# Tuning a nanobody against LolA

The target is LolA, the outer membrane lipoprotein carrier protein from Halomonas.

Target sequence: MRYSLLALLLTVSLAATASDTETAPNVGTGSGANASLDLAELSQRLSEKAPECVEFQQQRWLADLGTQVDSQGYFQRQPQGFIWQTLAPVNDRVVLTPDNPDLPPGLKTMLPVLSGLLQGNWASLEQHFSIDLQGSIKQWNTTLTPSDDVVSERLEQIQLNGADRIDQLHLDFRNGDRLMLELSAVSCSDVIGQGSGEQPANDASDTPQEAQGRYQ

Starting nanobody, numbered sequentially along the chain: QVQLVESGGGSVQAGGSLRLSCAASGNISGIFLYGWFRQGPGKEREGVASIGTGDDKTYYTDSVKGRFTISQDNAKNTIYLQMNSLKPEDTAMYFCAGLTASKGGSIFFGYEYYWGRGTQVTVSS

In silico complex, binder last:
Amino acid sequence: MRYSLLALLLTVSLAATASDTETAPNVGTGSGANASLDLAELSQRLSEKAPECVEFQQQRWLADLGTQVDSQGYFQRQPQGFIWQTLAPVNDRVVLTPDNPDLPPGLKTMLPVLSGLLQGNWASLEQHFSIDLQGSIKQWNTTLTPSDDVVSERLEQIQLNGADRIDQLHLDFRNGDRLMLELSAVSCSDVIGQGSGEQPANDASDTPQEAQGRYQ
Amino acid sequence: QVQLVESGGGSVQAGGSLRLSCAASGNISGIFLYGWFRQGPGKEREGVASIGTGDDKTYYTDSVKGRFTISQDNAKNTIYLQMNSLKPEDTAMYFCAGLTASKGGSIFFGYEYYWGRGTQVTVSS
Repeated sequence: MRYSLLALLLTVSLAATASDTETAPNVGTGSGANASLDLAELSQRLSEKAPECVEFQQQRWLADLGTQVDSQGYFQRQPQGFIWQTLAPVNDRVVLTPDNPDLPPGLKTMLPVLSGLLQGNWASLEQHFSIDLQGSIKQWNTTLTPSDDVVSERLEQIQLNGADRIDQLHLDFRNGDRLMLELSAVSCSDVIGQGSGEQPANDASDTPQEAQGRYQ
Repeated sequence: QVQLVESGGGSVQAGGSLRLSCAASGNISGIFLYGWFRQGPGKEREGVASIGTGDDKTYYTDSVKGRFTISQDNAKNTIYLQMNSLKPEDTAMYFCAGLTASKGGSIFFGYEYYWGRGTQVTVSS
């Protein structure tokens, strides 16, 4: 029964043959694999589907030591940033929001870039990056190349890929470090509370831990 | 409030051995990797070896592979560098480093280093 509908669609596709003109297709045709990919449409879709809680697996190449460090944890979306919880190799919690007075100035400057990347708000990124978008709305890849001196001083490029959500992020740093994140949406009830009260050396919640990575 | 204190440096003839120690104290629970760096006369500082605090994964720069061994004793919070078959080019100030994730920097800023004051190793020919 469904094959009969597929055969009917094939007979109508003679009109779609006219859409195979040498004019570069700028709008999706049929499967969506070669559909025109609009950055604003992708950004809106990612933003609407952005999960509140995300598990991450992180791999970072440390150029100075020529080694890789693996870490894992989760982050929880905030209106203007994230609460970032690393669970391994160490238990560490950071409030990545602009109203956190303990953030280093350089990180505060980059927070809109981080937030835009991970929440699907990519309109703000065009002010700092040249964006090359490939694929379809359902399976896309993008490369962001810094276009201003502030970002270019730290980053060589950013690559993302995904489907309904952002699945992977790769960062190449000017110092030779490379970073990869693998992201998975999760229920907040499955992750929130992990790592929080289990930091025995830092139970001094009233003591600032500026160099220790502990959030207060 | 992390302190790293190196010891075990000194003078030795080529072909000899030394064992460096790095005692870590203070609020060290956030350190995920320890490393040894060295800086020779007129040279840039270079990484020598590293060890992951949780997984014991080790790395060595090519010039020391097979001669140097990094290890850790978590009960003593001490990191060791066993240096065998020492050569005059191993002459350097050796620094212990501890790495923590910076606030959110794992994406953009990488890791922060805590440094010891260093211990001198001199290898005579």

All structures and binding effects described here are computed predictions, not measurements.

## Design 1: G104→Y and I107→L

Together, these CDR3 mutations are computed to be favorable. Binder G104 only grazes the target, whereas tyrosine rests against target P104. At binder position 107, leucine replaces a faint contact with target R60 by a backbone hydrogen bond and packs against target P89.

These gains seem to outweigh a lost salt bridge between binder K57 and target D70, though neither mutation can be credited alone. This design becomes the baseline.

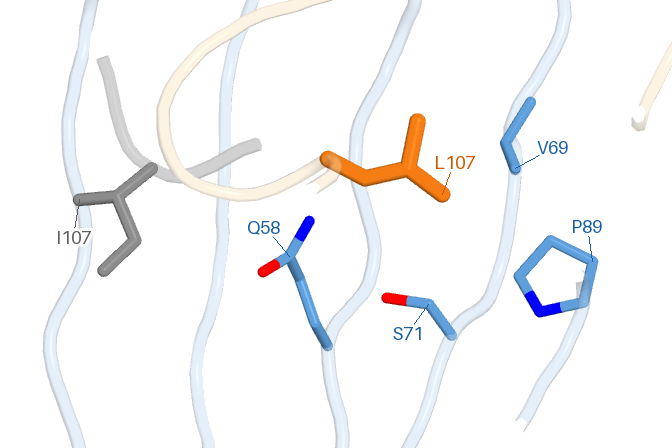
I107→L near target Q58, V69 and P89, with the old binder overlaid on the new pose (old side chain gray, new orange, target residues blue). Throughout, dashed lines are the polar contacts of just the one model drawn; the description keeps to bonds found in a majority of the models.

## Design 2: Y104→F and F109→G

The modelled interaction gets weaker with this CDR3 pair. Without its hydroxyl, the binder's ring at 104 moves from target P104 to target L107. Binder F109 lies against target F82, W84, L96 and L114, but glycine merely brushes target R60, and the pose shifts. Lost hydrophobic packing is a plausible cause, although the two effects are mixed.

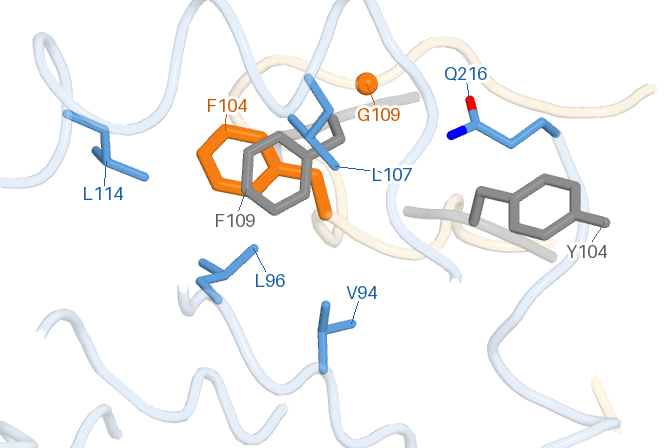
Y104→F and F109→G near target V94, L96, L107 and L114, with the old binder overlaid on the new pose.

## Design 3: G110→L

This CDR3 mutation is expected to hurt. Glycine skims target R60, and leucine adds only a glancing contact with target L107. Binder Y104 gains target V94, but binder L107 loses its hydrogen bond and binder F109 leaves target L114. The added bulk may disturb the loop without finding a pocket.

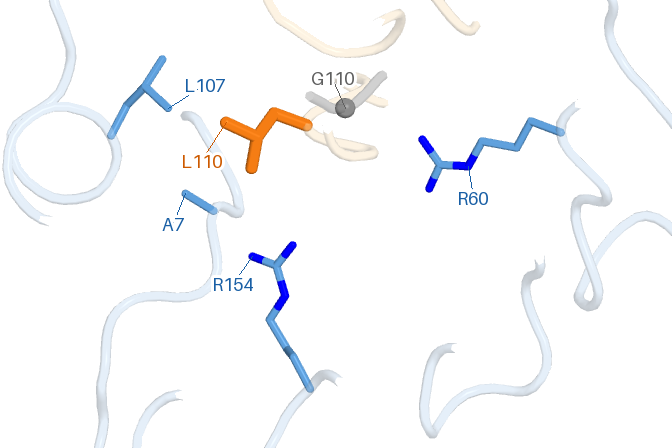
G110→L near target R60, L107 and R154.

## Design 4: F108→R

Arginine at this CDR3 position is computed to be unfavorable. Binder F108 sits against W84, L179 and L181 on the target's strands. Arginine gives up that packing for a backbone hydrogen bond with target R60, and the binder shifts. A charged side chain is probably a poor match for such a nonpolar surface.

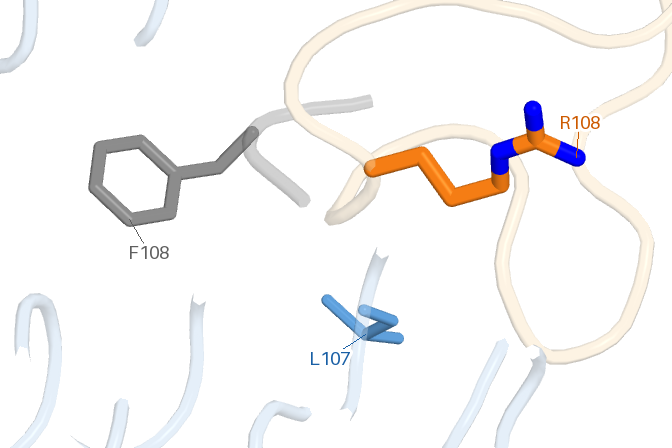
F108→R near target L107, with the old binder overlaid on the new pose.

## Design 5: F109→G

With only this mutation, the modelled interaction becomes weaker. The ring's contacts with target F82, W84, L96 and L114 disappear, as does the hydrogen bond from binder L107 to target R60. New packing between binder A101 and target V90 apparently cannot compensate. Removing F109 is therefore costly even with binder Y104 intact.

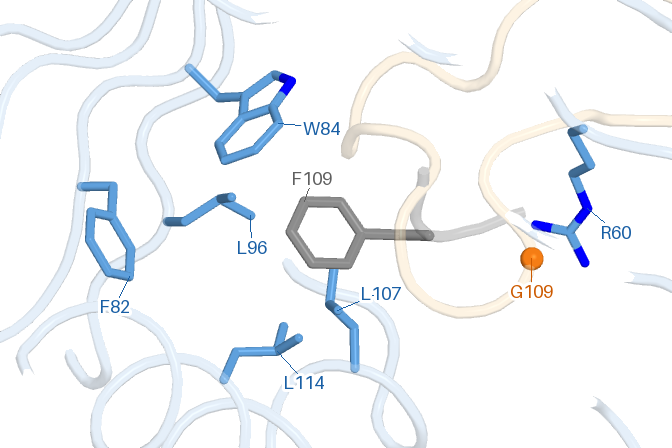
F109→G near target F82, W84, L96 and L114.

## Design 6: L33→F

Enlarging this CDR1 residue is expected to hurt. Leucine lightly touches target L65, T67 and V69, while phenylalanine packs properly on V69. Binder F32 also gains target V90, but the pose moves and binder L99 loses target L65. The local gain may come at the expense of the overall fit.

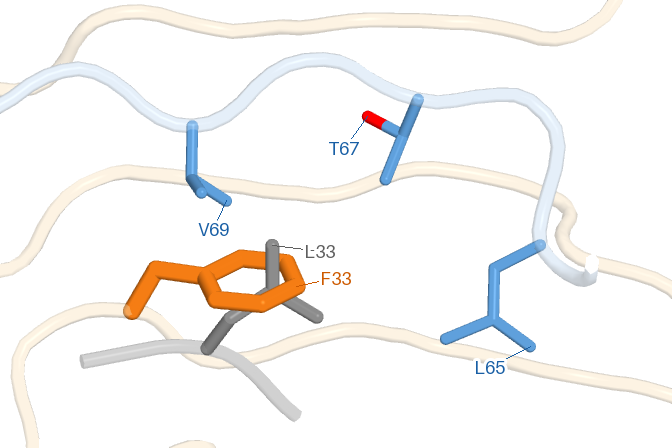
L33→F near target L65, T67 and V69.

## Design 7: F109→M

Methionine is computed to be unfavorable here. It leaves the hydrophobic cluster that phenylalanine occupies and only grazes target L107 and R154. The pose shifts, and binder S106 gains a hydrogen bond to target Q58. Hydrophobicity alone seems insufficient, suggesting that the broad, rigid ring matters.

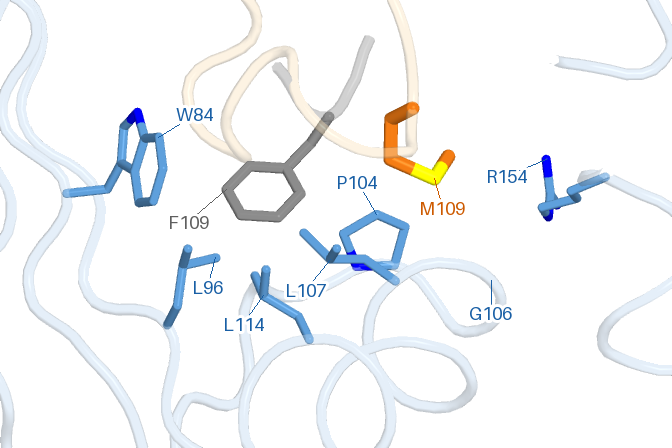
F109→M near target W84, L96, L107, L114 and R154.

## Design 8: Y113→N

The modelled interaction gets much weaker. Binder Y113, in CDR3, hydrogen-bonds to D64 in a target loop, whereas asparagine makes only faint contact with neighboring L65. The binder's framework residue F37 also loses its packing on target D64. Asparagine can donate hydrogen bonds, but it probably lacks the reach needed here.

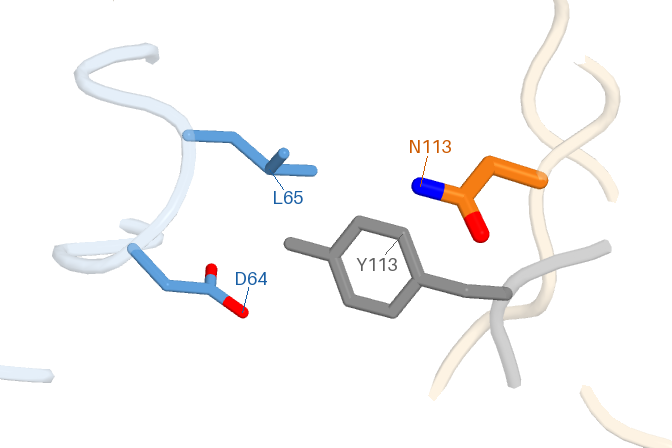
Y113→N near target D64 and L65.

## Design 9: S106→V

Valine at this CDR3 position is expected to hurt. Serine both hydrogen-bonds to and packs against target W84. Valine has no polar side-chain group and keeps only marginal contact with that residue. A branched, nonpolar side chain appears ill suited to this spot.

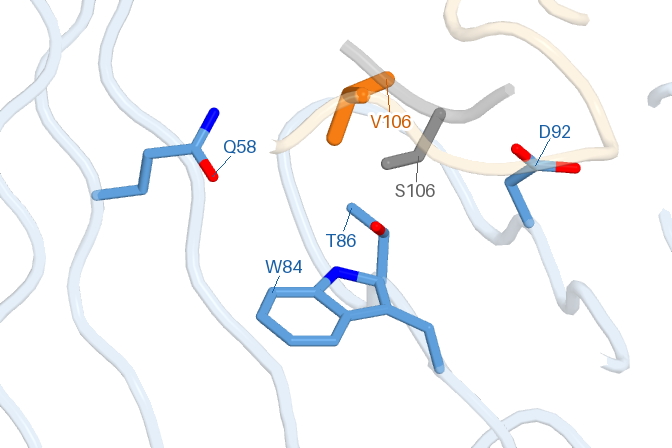
S106→V near target Q58, W84, T86 and D92.

## Design 10: Y59→Q and F108→N

This combination is computed to be unfavorable. In CDR2, glutamine keeps tyrosine's contact with target T67 but drops G66. Asparagine at binder 108 abandons the packing on target W84, L179 and L181, just skimming R60 and L179.

The pose shifts, and binder L107 loses its hydrogen bond. Design 4 makes the missing F108 ring the likelier culprit, but Y59→Q is not isolated.

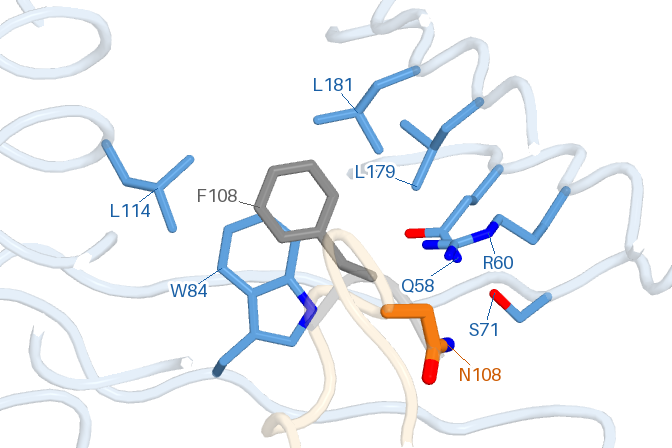
F108→N near target R60, W84, L179 and L181.

## Design 11: F108→V

A smaller hydrophobic residue also makes the modelled interaction weaker. Valine retains target W84 and picks up L114, but no longer reaches L179 or L181. Binder K103 gains contact with target Y215. Position 108 seems to need size as well as nonpolar character.

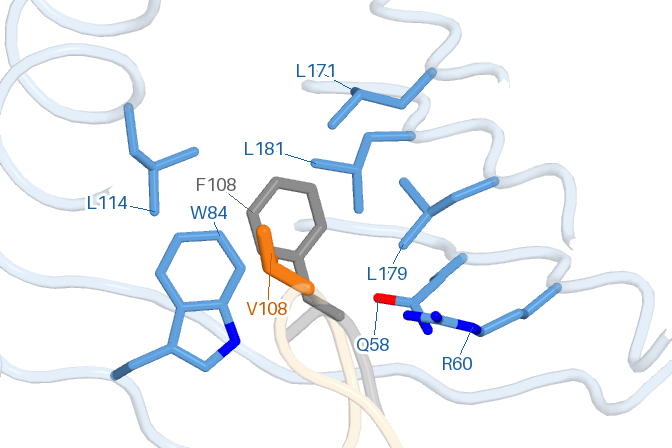
F108→V near target W84, L114, L179 and L181.

## Design 12: S106→D

Aspartate is expected to help. Serine's contacts with target W84 give way to a backbone hydrogen bond with target R60. Binder A101, L107 and Y111 gain packing on target D92, L171 and V69, respectively, while binder L99 loses target L65 and binder F109 loses target L114.

Since both valine and aspartate give up the W84 hydrogen bond, that bond seems dispensable. A small polar residue may instead let the loop settle more closely. S106→D joins the baseline.

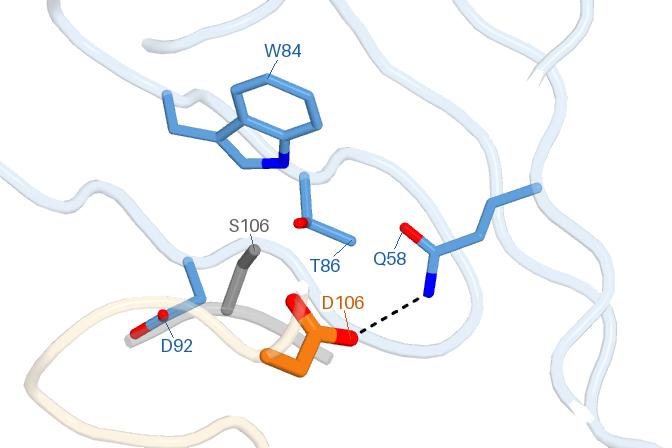
S106→D near target Q58, W84, T86 and D92.

## Design 13: G110→L

On the baseline containing D106, this mutation is computed to be strongly unfavorable. Leucine again only brushes target R60 and L107. The pose shifts, breaking the backbone-to-backbone hydrogen bond between binder G47 and target D64 and pulling binder S50 and A101 off target L65 and D92.

Binder F32 and F109 gain some packing, apparently too little. Both attempts suggest that the loop relies on glycine's small size or backbone freedom.

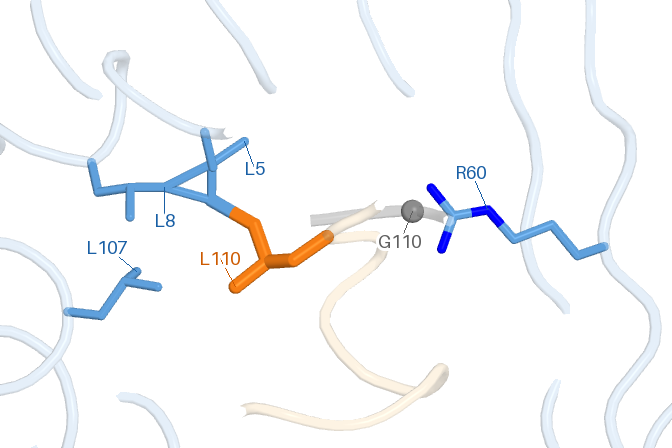
G110→L near target L5, L8, R60 and L107.

## Design 14: L107→Y

This mutation is expected to hurt considerably. Binder L107 nestles against target L171 and L179, while tyrosine instead hydrogen-bonds to target D92 and packs on V94. The pose changes, and binder F32, S50 and A101 lose target P89, L65 and D92, respectively. The larger ring probably fits poorly in leucine's place, and its new bond does not repay the disruption.

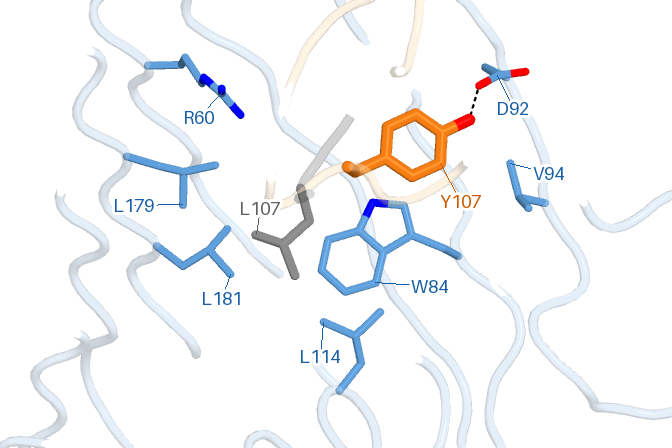
L107→Y near target D92, V94, L179 and L181.

## Design 15: Y59→T

The modelled interaction gets stronger with threonine in CDR2. In the baseline, tyrosine lies across target L65, G66 and T67, whereas threonine packs only on T67. The contacts do not explain the gain, though they suggest that a ring is unnecessary here. Y59→T is carried forward.

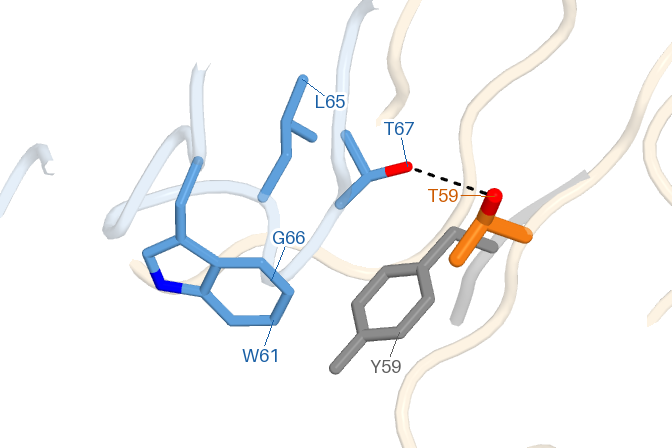
Y59→T near target L65, G66 and T67.

## Design 16: F108→K and F109→I

Replacing both CDR3 rings is computed to be highly unfavorable. In the baseline, binder F108 packs on target L114, L155 and L171, and binder F109 on target L107 and R154. Lysine finds no lasting contact, and isoleucine trades the packing for a backbone hydrogen bond with target R60.

As the pose shifts, binder D106 loses its own bond to R60 and binder L107 leaves target L181. The blame cannot be divided, but the result agrees with earlier losses at both positions.

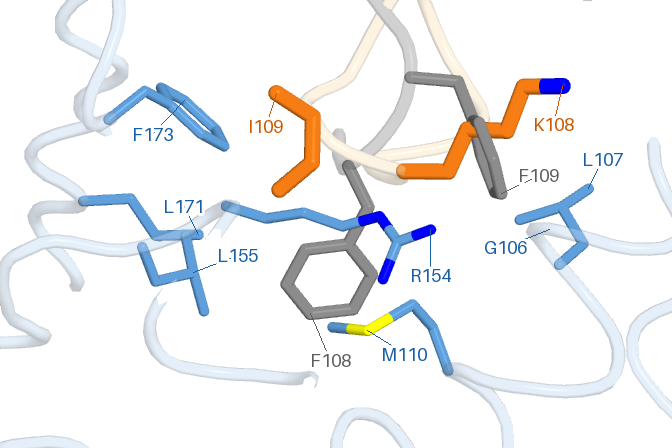
F108→K and F109→I near target L107, R154, L155 and L171.

## The resulting nanobody

Design 15 is the best overall, carrying Y59→T, G104→Y, S106→D and I107→L. Its modelled interaction is much stronger than the starting nanobody's, and its interface is predicted with confidence.

Final sequence: QVQLVESGGGSVQAGGSLRLSCAASGNISGIFLYGWFRQGPGKEREGVASIGTGDDKTTYTDSVKGRFTISQDNAKNTIYLQMNSLKPEDTAMYFCAGLTASKYGDLFFGYEYYWGRGTQVTVSS

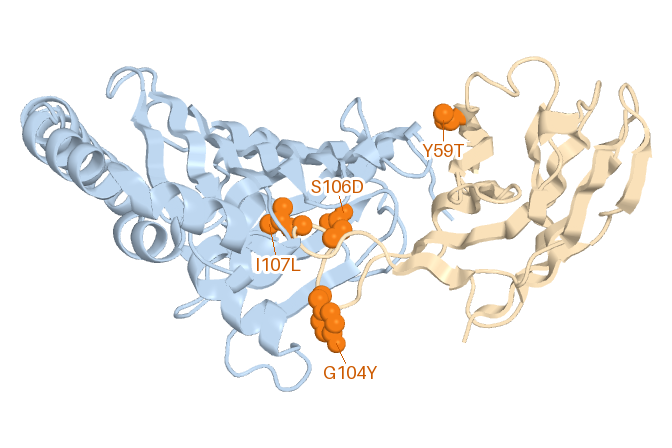
The final complex, with the target pale blue, the binder pale orange and side chains that differ from the start shown as orange spheres.

## What this target wants from a binder

The predictions favor a hydrophobic CDR3 segment against LolA's strands and helices. Binder L107 covers target W84, L171, L179 and L181. Binder F108 meets target L114, L155 and L171, and binder F109 meets target L107 and R154. Leucine suits the first position and phenylalanine the other two. Binder Y104 adds packing on target L103, P104 and L107, although its benefit is never isolated.

Around this core, the models favor aspartate at binder 106, with its backbone hydrogen bond to target R60, and glycine at 110. The target's D64–L65 loop provides another anchor, held by binder F37, G47, S50 and especially Y113, which appears to need a long hydrogen-bond donor. Compact threonine suits binder 59, beside target T67.

The predictions argue against shrinking either CDR3 phenylalanine, putting polar or charged groups at binder 108, shortening Y113, placing valine at 106, or adding bulk at 33, 107 or 110. A new hydrogen bond is not expected to help when it displaces the hydrophobic packing.